# A minibinder interface on a Phascolarctobacterium DUF7723 protein

## The covered surface

The binder covered a surface of the DUF7723 domain-containing protein from Phascolarctobacterium where a short, largely hydrophobic strand met helices from both ends of the chain. The structures and effects described here were all computed from predicted models of the interface, and none was measured.

Target sequence: MADVQKLADAAEVIVQGYAFIDRGEGVTVINLHKPDHAAYFYNHELVETNMDDIEAYKVNKLYQANVKYMEKDYAKVL

Starting minibinder, 75 residues: NRMVRKMIEILYTILEPLDKANRILQSMVEEIEAKKKKSKTEKKILEIIEKLLATIVRLMITGRKGRREFKELLQ

Computed backbone of the complex, before any changes:
């Protein structure tokens, strides 16, 4: 049973209610309003999820839209 | 520790407006990028928005990390 506050505290960033949790080799994205809904990204690809197709599509779009701004070196290019 | 609690509150207060700004700017990018042909002005708007988004997302990341670190000082 997931504690929403602990999941939020583990997140590198929270975007539109989704916690982006850095796993080193990939990123776990958890719906903080439905915390049993998760998606795992490796090499910027969604590789595992228990989300339905509609939510998975939305989460993949959200991930791709924000991931480049999460890269530590991105701000230096600007 | 009164100062540490104030810092946590400040960071909490900052993160919600940043998330809202991120959402709004991303929506504007999506709207402009859906066009097949973009005006010179629209290309400039995209350029500015990309810089804002990079800064906003970094602040969201740094702010959450900082809040976590301040919370650890209270333990």
């Amino acid at each position: 049973m997931a504690d929403v506050q602990k999941l939020a505290d583990a997140a590198e960033v929270i975007v539109q209610g989704y916690a982006f949790i850095d796993r080193g080799e990939g990123v776990t994205v958890i719906n903080l309003h439905k915390p049993d809904h998760a998606a795992y990204f490796y090499n910027h690809e969604l590789v595992e999820t228990n989300m339905d197709d509609i939510e998975a599509y939305k989460v993949n779009k959200l991930y791709q839209a924000n991931v480049k701004y999460m890269e530590k070196d991105y701000a230096k290019v600007l | 520790n009164r100062m540490v609690r104030k810092m946590i509150e400040i960071l909490y207060t900052i993160l919600e407006p940043l998330d809202k700004a991120n959402r709004i700017l991303q929506s504007m990018v999506e709207e402009i990028e859906a066009k097949k042909k973009k005006s010179k002005t629209e290309k400039k708007i995209l350029e500015i928005i990309e810089k804002l988004l990079a800064t906003i997302v970094r602040l969201m990341i740094t702010g959450r990390k900082g809040r976590r670190e301040f919370k650890e000082l209270l333990q």

Helix 1 of the binder made mostly polar contacts with target Gln16, Lys61, Ala65 and Asn66. Helix 2 ran from target Lys68, Tyr69 and Tyr74, across Met70 and the strand around Val13, to Ala8 and Asp9. Each mutant was made from, and compared with, the best design so far, called the baseline.

## The helix 1 rim and the helix 2 face

For D19V+A54Y+R58L, the predicted verdict was a large loss. Binder Asp19 and Arg58 had hydrogen-bonded to the target backbone at Gln16 and Met70, respectively, while Ala54 had rested against target Tyr69 and Tyr74. Valine and leucine side chains cannot form such bonds, which may have mattered, but the mutant could not be placed reliably and no single swap could be blamed.

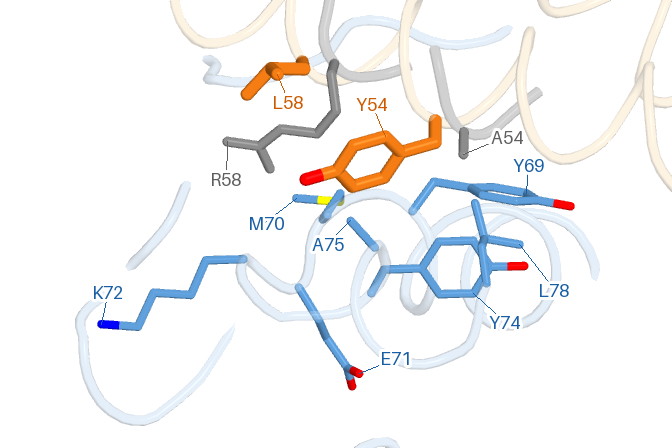
A54Y and R58L near target Tyr69, Met70 and Tyr74, with old side chains in gray, new ones in orange and target residues in blue. Dashes in these pictures mark polar contacts in a single prediction; the description keeps to bonds found in a majority of the models.

The prediction for R23L+L53F+K71E placed it far below the baseline. Binder Arg23 had lain against target Gln16 and Leu53 against target Tyr69, and Lys71 had formed a salt bridge with target Asp9. No dependable binding mode emerged. Charge repulsion from Asp9 was one plausible cause, inseparable here from the other swaps.

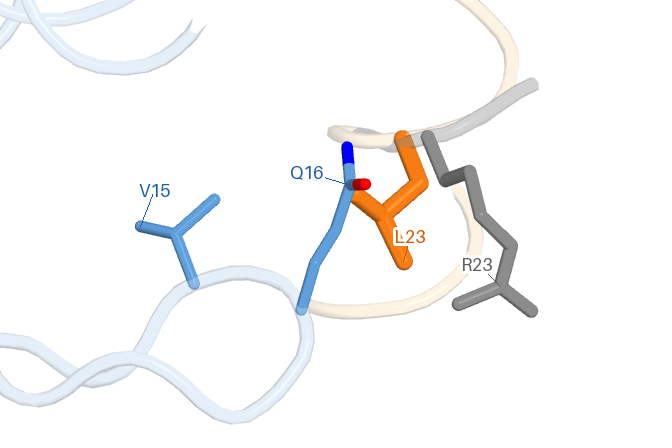
R23L, overlaid on the earlier design's pose, beside target Val15 and Gln16.

Relative to the baseline, D19L made the modelled interaction much weaker. Leucine could not reproduce the hydrogen bond from binder Asp19 to the backbone of target Gln16, and the binder's placement became uncertain. This single swap suggested that the target loop needed a polar partner, since covering a backbone group without bonding to it is costly.

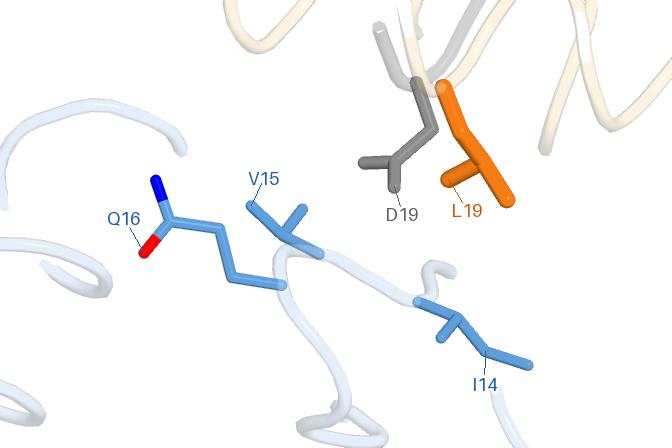
D19L beside target Ile14, Val15 and Gln16.

With N22Y+Q26M+E30F, affinity was expected to fall sharply. Binder Asn22 and Gln26 had hydrogen-bonded to target Asn66, Gln26 also to the backbone of target Ala65, and Glu30 had paired with target Lys61. No convincing complex remained, probably because the bulkier, more hydrophobic set suited this polar rim poorly.

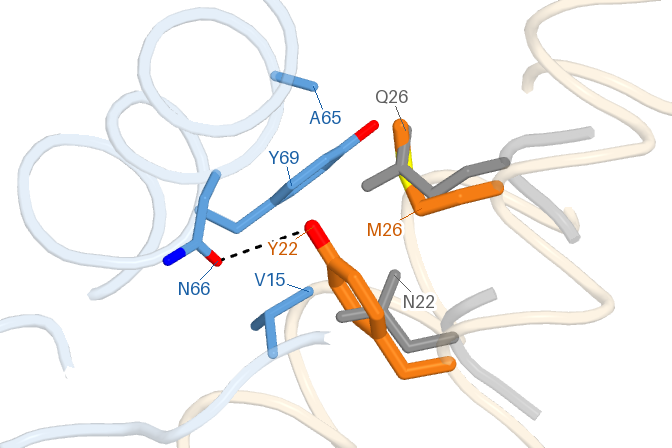
Q26M and N22Y near target Val15, Ala65, Asn66 and Tyr69.

In short, I48L+L53R+A54P was predicted to bind much worse. Binder Ile48 had made no consistent target contact, whereas Leu53 and Ala54 had both touched target Tyr69. The mutant had no reliable pose. Proline, which lacks the amide hydrogen needed within a helix, was a reasonable suspect.

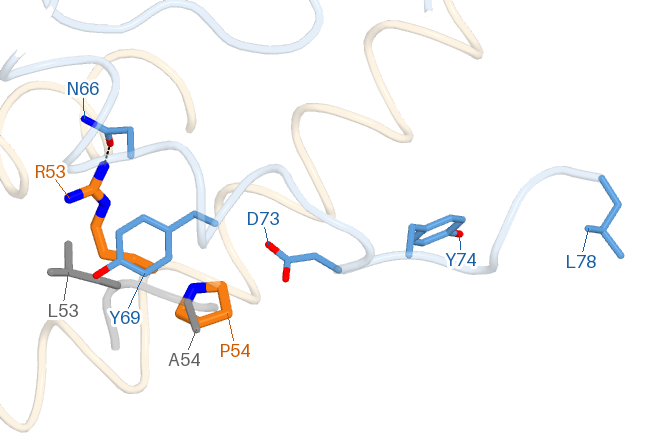
A54P and L53R near target Asn66, Tyr69 and Tyr74.

## The patch at target Val13 and Met70

The computed verdict on D19V+K51N+I61Y was a large loss. Binder Lys51 had no lasting partner, but Ile61 had nestled against target Glu12, Val13 and Met70. The new contacts could not be established. Tyrosine may have crowded this patch, although losing binder Asp19 might alone have explained the result.

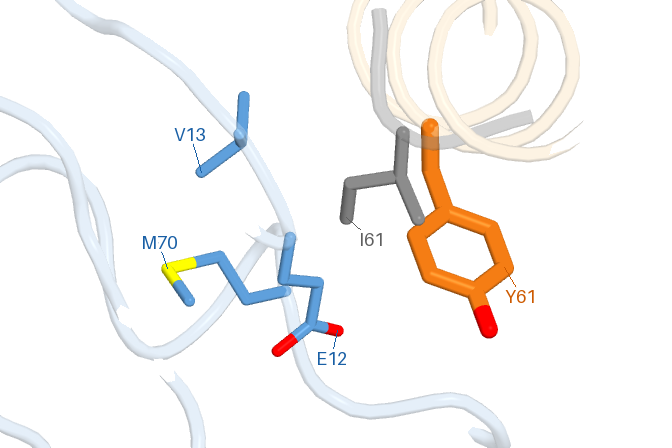
I61Y, overlaid on the earlier design's pose, with target Glu12, Val13 and Met70.

Modelling of I61T placed it below the baseline. Threonine kept the branched shape of binder Ile61 but was smaller and polar, and the complex became poorly defined. The patch at target Val13 and Met70 therefore appeared to prefer a well-fitting aliphatic side chain.

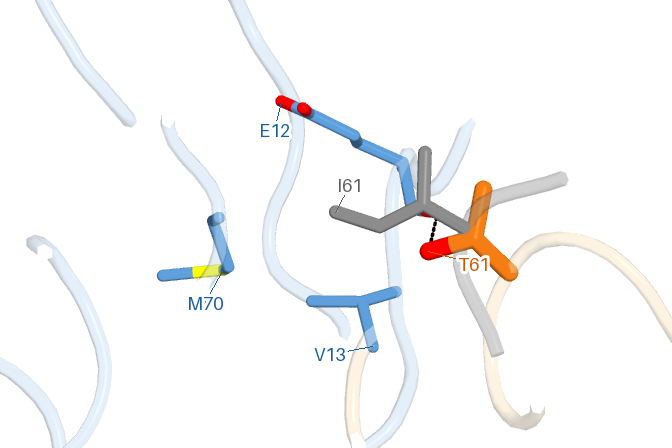
I61T with target Glu12, Val13 and Met70.

## Helix 2 and the surroundings of target Tyr69

Compared with the baseline, E50D made the predicted interaction stronger. Like the glutamate, binder Asp50 formed a salt bridge with target Lys68 and both hydrogen-bonded to and leaned on target Tyr69. It also gained a hydrogen bond and packing with target Tyr74. The shorter side chain apparently held the same charge where both tyrosines could reach it. This mutant became the baseline.

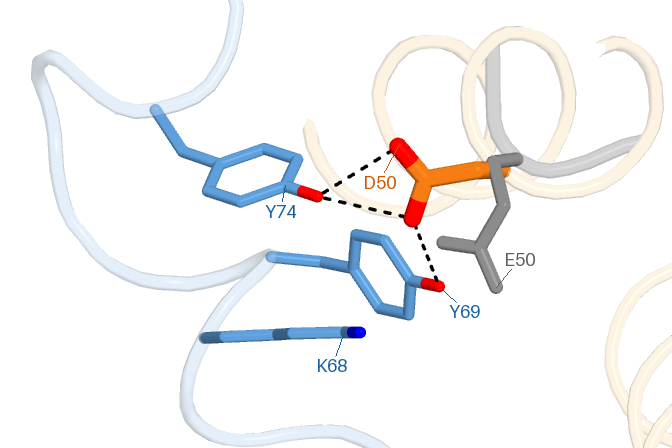
E50D with target Lys68, Tyr69 and Tyr74.

After L53G, affinity was expected to decrease. Binder Leu53 had packed against target Tyr69, which glycine only grazed. Binder Gln26 traded its hydrogen bonds to target Ala65 and Asn66 for one to Gln16, binder Val57 lost target Met70, and binder Met60 gained target Val15. The new contacts seemingly did not offset the lost packing, and glycine may also have loosened the helix.

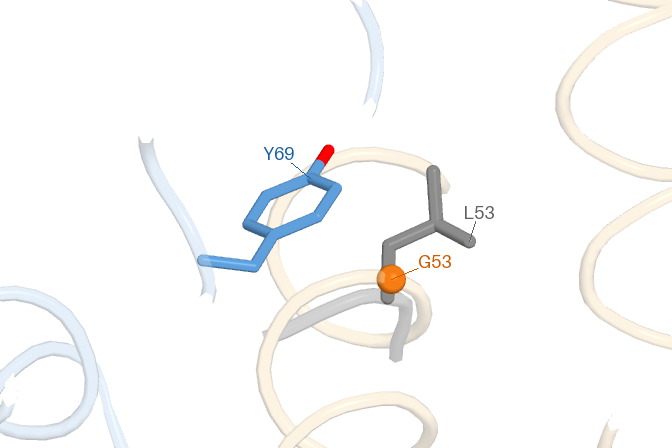
L53G beside target Tyr69.

Put briefly, Q26V+D50V+I61R gave much poorer predicted binding. The valines removed the polar groups with which binder Gln26 had engaged target Ala65 and Asn66, and binder Asp50 had engaged Lys68 and both tyrosines. Arginine brought a charge to the position facing target Val13 and Met70. Any of these could have contributed, and no trustworthy pose remained.

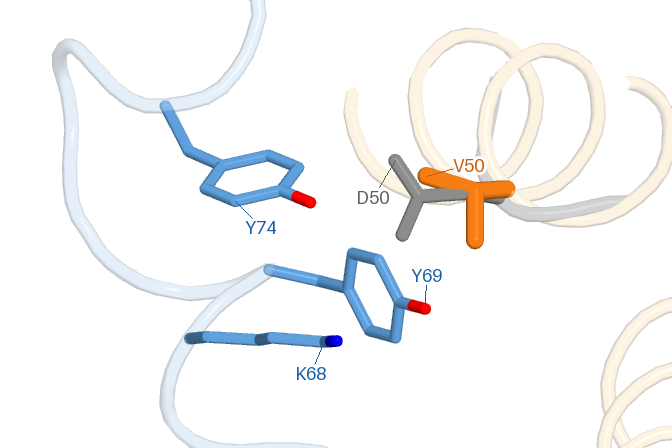
D50V, overlaid on the earlier design's pose, with target Lys68, Tyr69 and Tyr74.

For A54F, the predicted verdict was neutral. Binder Ala54 had touched target Tyr69 and Tyr74, while phenylalanine contacted only Tyr69. The position evidently had room for a ring without profiting from it, and the swap was not kept.

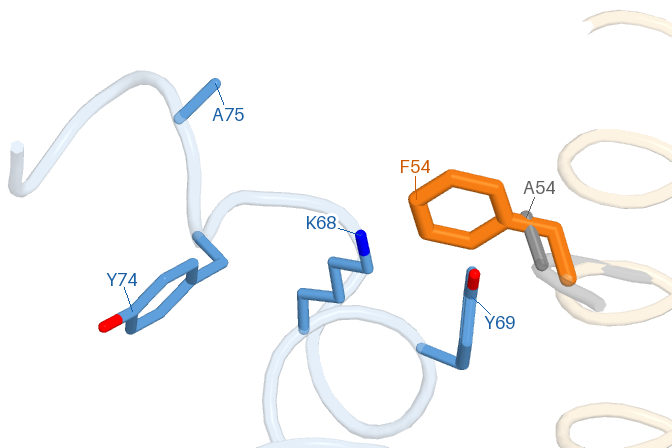
A54F near target Lys68, Tyr69, Tyr74 and Ala75.

The prediction for F70G placed it level with the baseline. Neither phenylalanine nor glycine at binder position 70 made persistent contact with the target, consistent with the lack of effect.

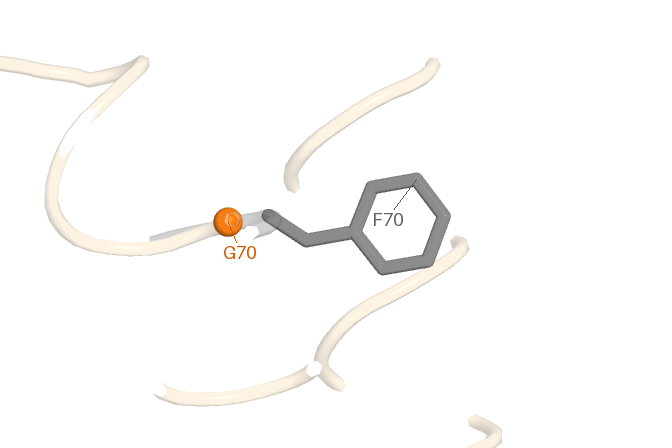
F70G, with no target residue close enough to be drawn.

Relative to the baseline, A54P made the modelled interaction far weaker. The packing of binder Ala54 against target Tyr69 and Tyr74 gave way to an uncertain arrangement. Because phenylalanine had been tolerated here, distortion of helix 2 was a likelier cause than size, and it could also have accounted for I48L+L53R+A54P.

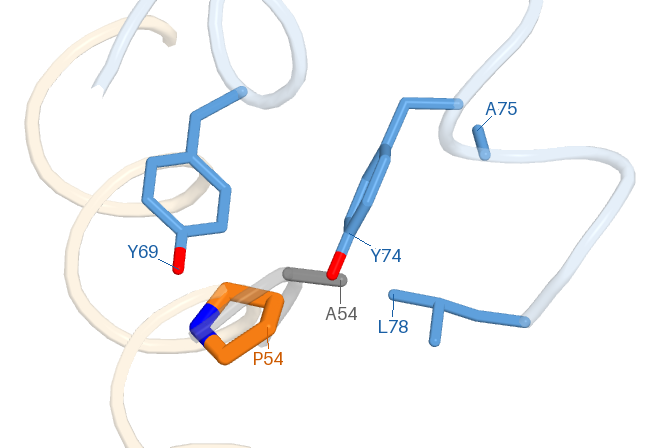
A54P near target Tyr69, Tyr74, Ala75 and Leu78.

With V57L, affinity was expected to stay about the same. Leucine at binder position 57 lay against target Tyr69 and Met70 just as valine had, so the slightly larger hydrophobic group appeared to do the same job. Valine was retained.

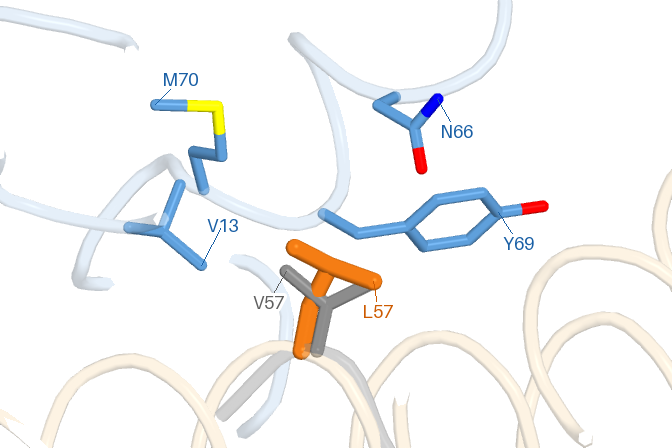
V57L among target Val13, Asn66, Tyr69 and Met70.

In short, R23A+L53R+A54F was predicted to bind better. Binder Ala23 still touched target Gln16, and Phe54 lay against target Tyr69. Binder Arg53 preserved the packing on Tyr69 and added hydrogen bonds to target Asn66 and the Ala65 backbone. Elsewhere, binder Arg58 gained a bond to the Tyr69 backbone, while binder Gln26 lost its bond to Ala65, Glu30 its salt bridge to Lys61, and Asp50 its packing on Tyr74.

Arginine, with a nonpolar stem and a polar tip, plausibly suited a tyrosine bordered by hydrogen-bond acceptors, although no mutant isolated its effect. All three swaps entered the baseline.

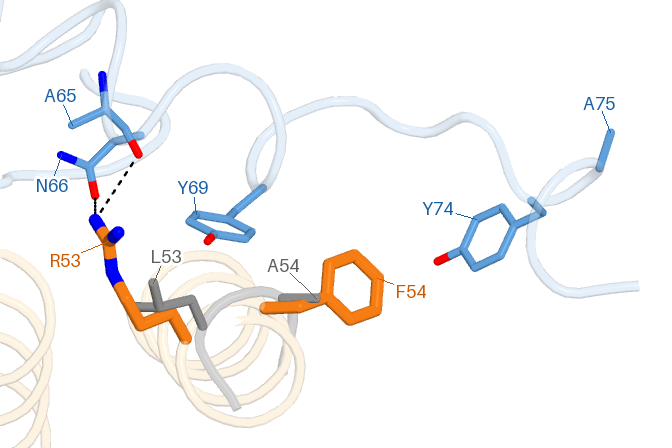
A54F and L53R with target Ala65, Asn66, Tyr69 and Tyr74.

## The margins of the interface

The computed verdict on T13E was neutral. Binder position 13, in helix 1, had no regular target partner as either threonine or glutamate, so the added charge apparently had nothing to act on.

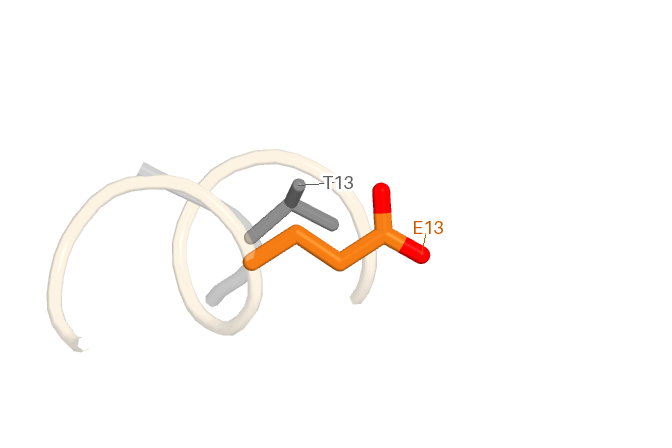
T13E, with no target residue near enough to be shown.

Modelling of R67I placed it above the baseline. Neither residue at binder position 67 touched the target consistently, although binder Lys71 gained packing against its salt-bridge partner, target Asp9. The contacts did not clearly explain the gain, which may have been an indirect effect on this end of helix 2. The swap was carried forward.

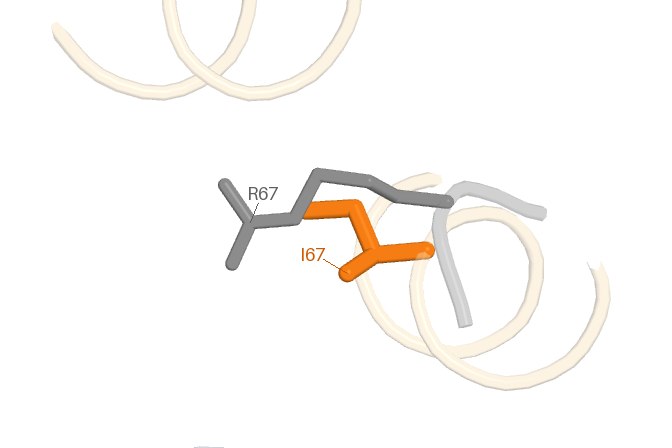
R67I, with no target residue close enough to appear.

## The helix 2 face from target Tyr69 to Asp9

Compared with the baseline, F54M+V57F+K71H left the predicted interaction about as strong. In this baseline, binder Phe54 reached target Tyr69, Tyr74, Ala75 and Leu78, of which methionine kept only Tyr69. Binder Phe57 extended valine's contact with Tyr69 to target Val13, Val15, Asn66 and Met70, while binder Ile61 lost Met70. Binder His71 hydrogen-bonded to target Asp9 in place of the salt bridge and packing. Gains and losses may have cancelled, and the baseline was unchanged.

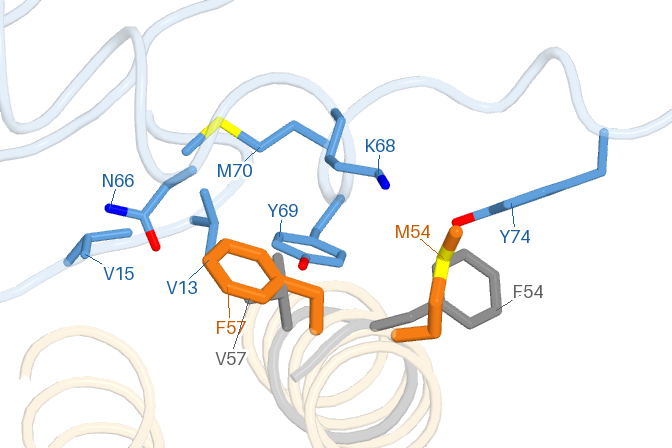
V57F and F54M among target Val13, Val15, Asn66, Tyr69, Met70 and Tyr74.

After F54S, affinity was expected to hold roughly steady. Serine kept the contact with target Tyr69 but gave up Tyr74, Ala75 and Leu78. Binder Lys51 now touched Leu78, and binder Lys71 lost its packing against target Asp9. The ring's wider contacts thus seemed dispensable, though the baseline kept Phe54.

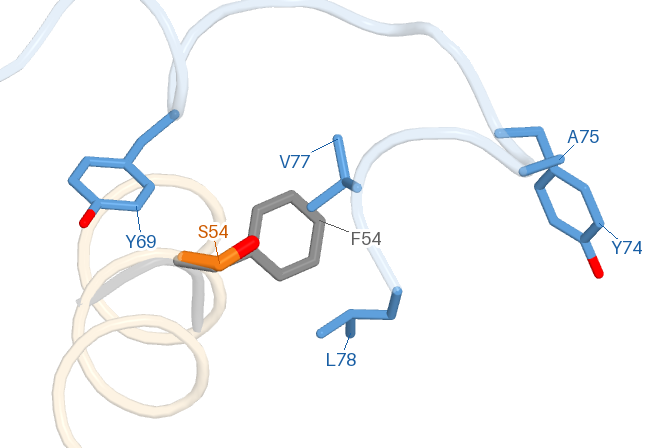
F54S near target Tyr69, Tyr74, Ala75 and Leu78.

## The interface as a whole

The best design was R23A+E50D+L53R+A54F+R67I, which was predicted to bind far better than the start.

Final sequence: NRMVRKMIEILYTILEPLDKANAILQSMVEEIEAKKKKSKTEKKILEIIDKLRFTIVRLMITGRKGIREFKELLQ

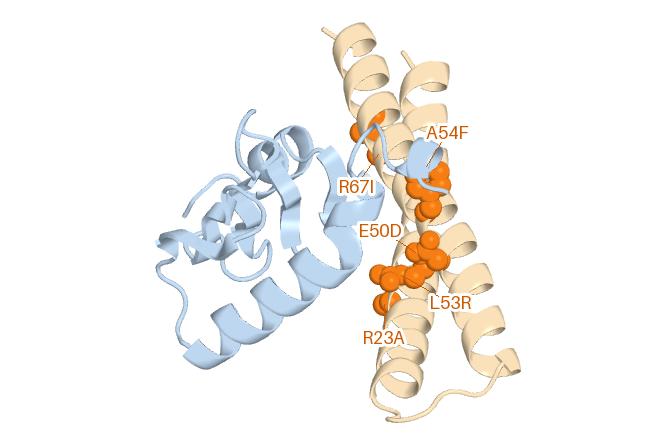
The final complex, with the target in pale blue, the binder in pale orange and side chains that differ from the start as orange spheres.

The predictions favored a hydrophobic center flanked by well-placed polar groups. At the center, binder Ile61 covered target Val13 and Met70, supported by binder Met60 and by valine or leucine at position 57. Around target Tyr69, they favored aspartate over glutamate at binder position 50, and a substantial side chain at 53, where arginine both packed and hydrogen-bonded. On helix 1, they favored Asp19 facing the target Gln16 backbone and, on evidence from combined swaps only, polar residues at 22 and 26. Binder Arg58, Arg64 and Arg68 bonded to the target backbone, and Lys71 paired with target Asp9, though none was tested alone. Isoleucine was preferred to arginine at 67 despite making no steady contact.

Binder position 54 tolerated small and large side chains, so added contact there did not imply better predicted binding. The predictions argued against proline at 54, glycine at 53, threonine at 61 and a hydrophobic residue at 19, and, less certainly, against making the polar rim hydrophobic or placing an acid opposite target Asp9.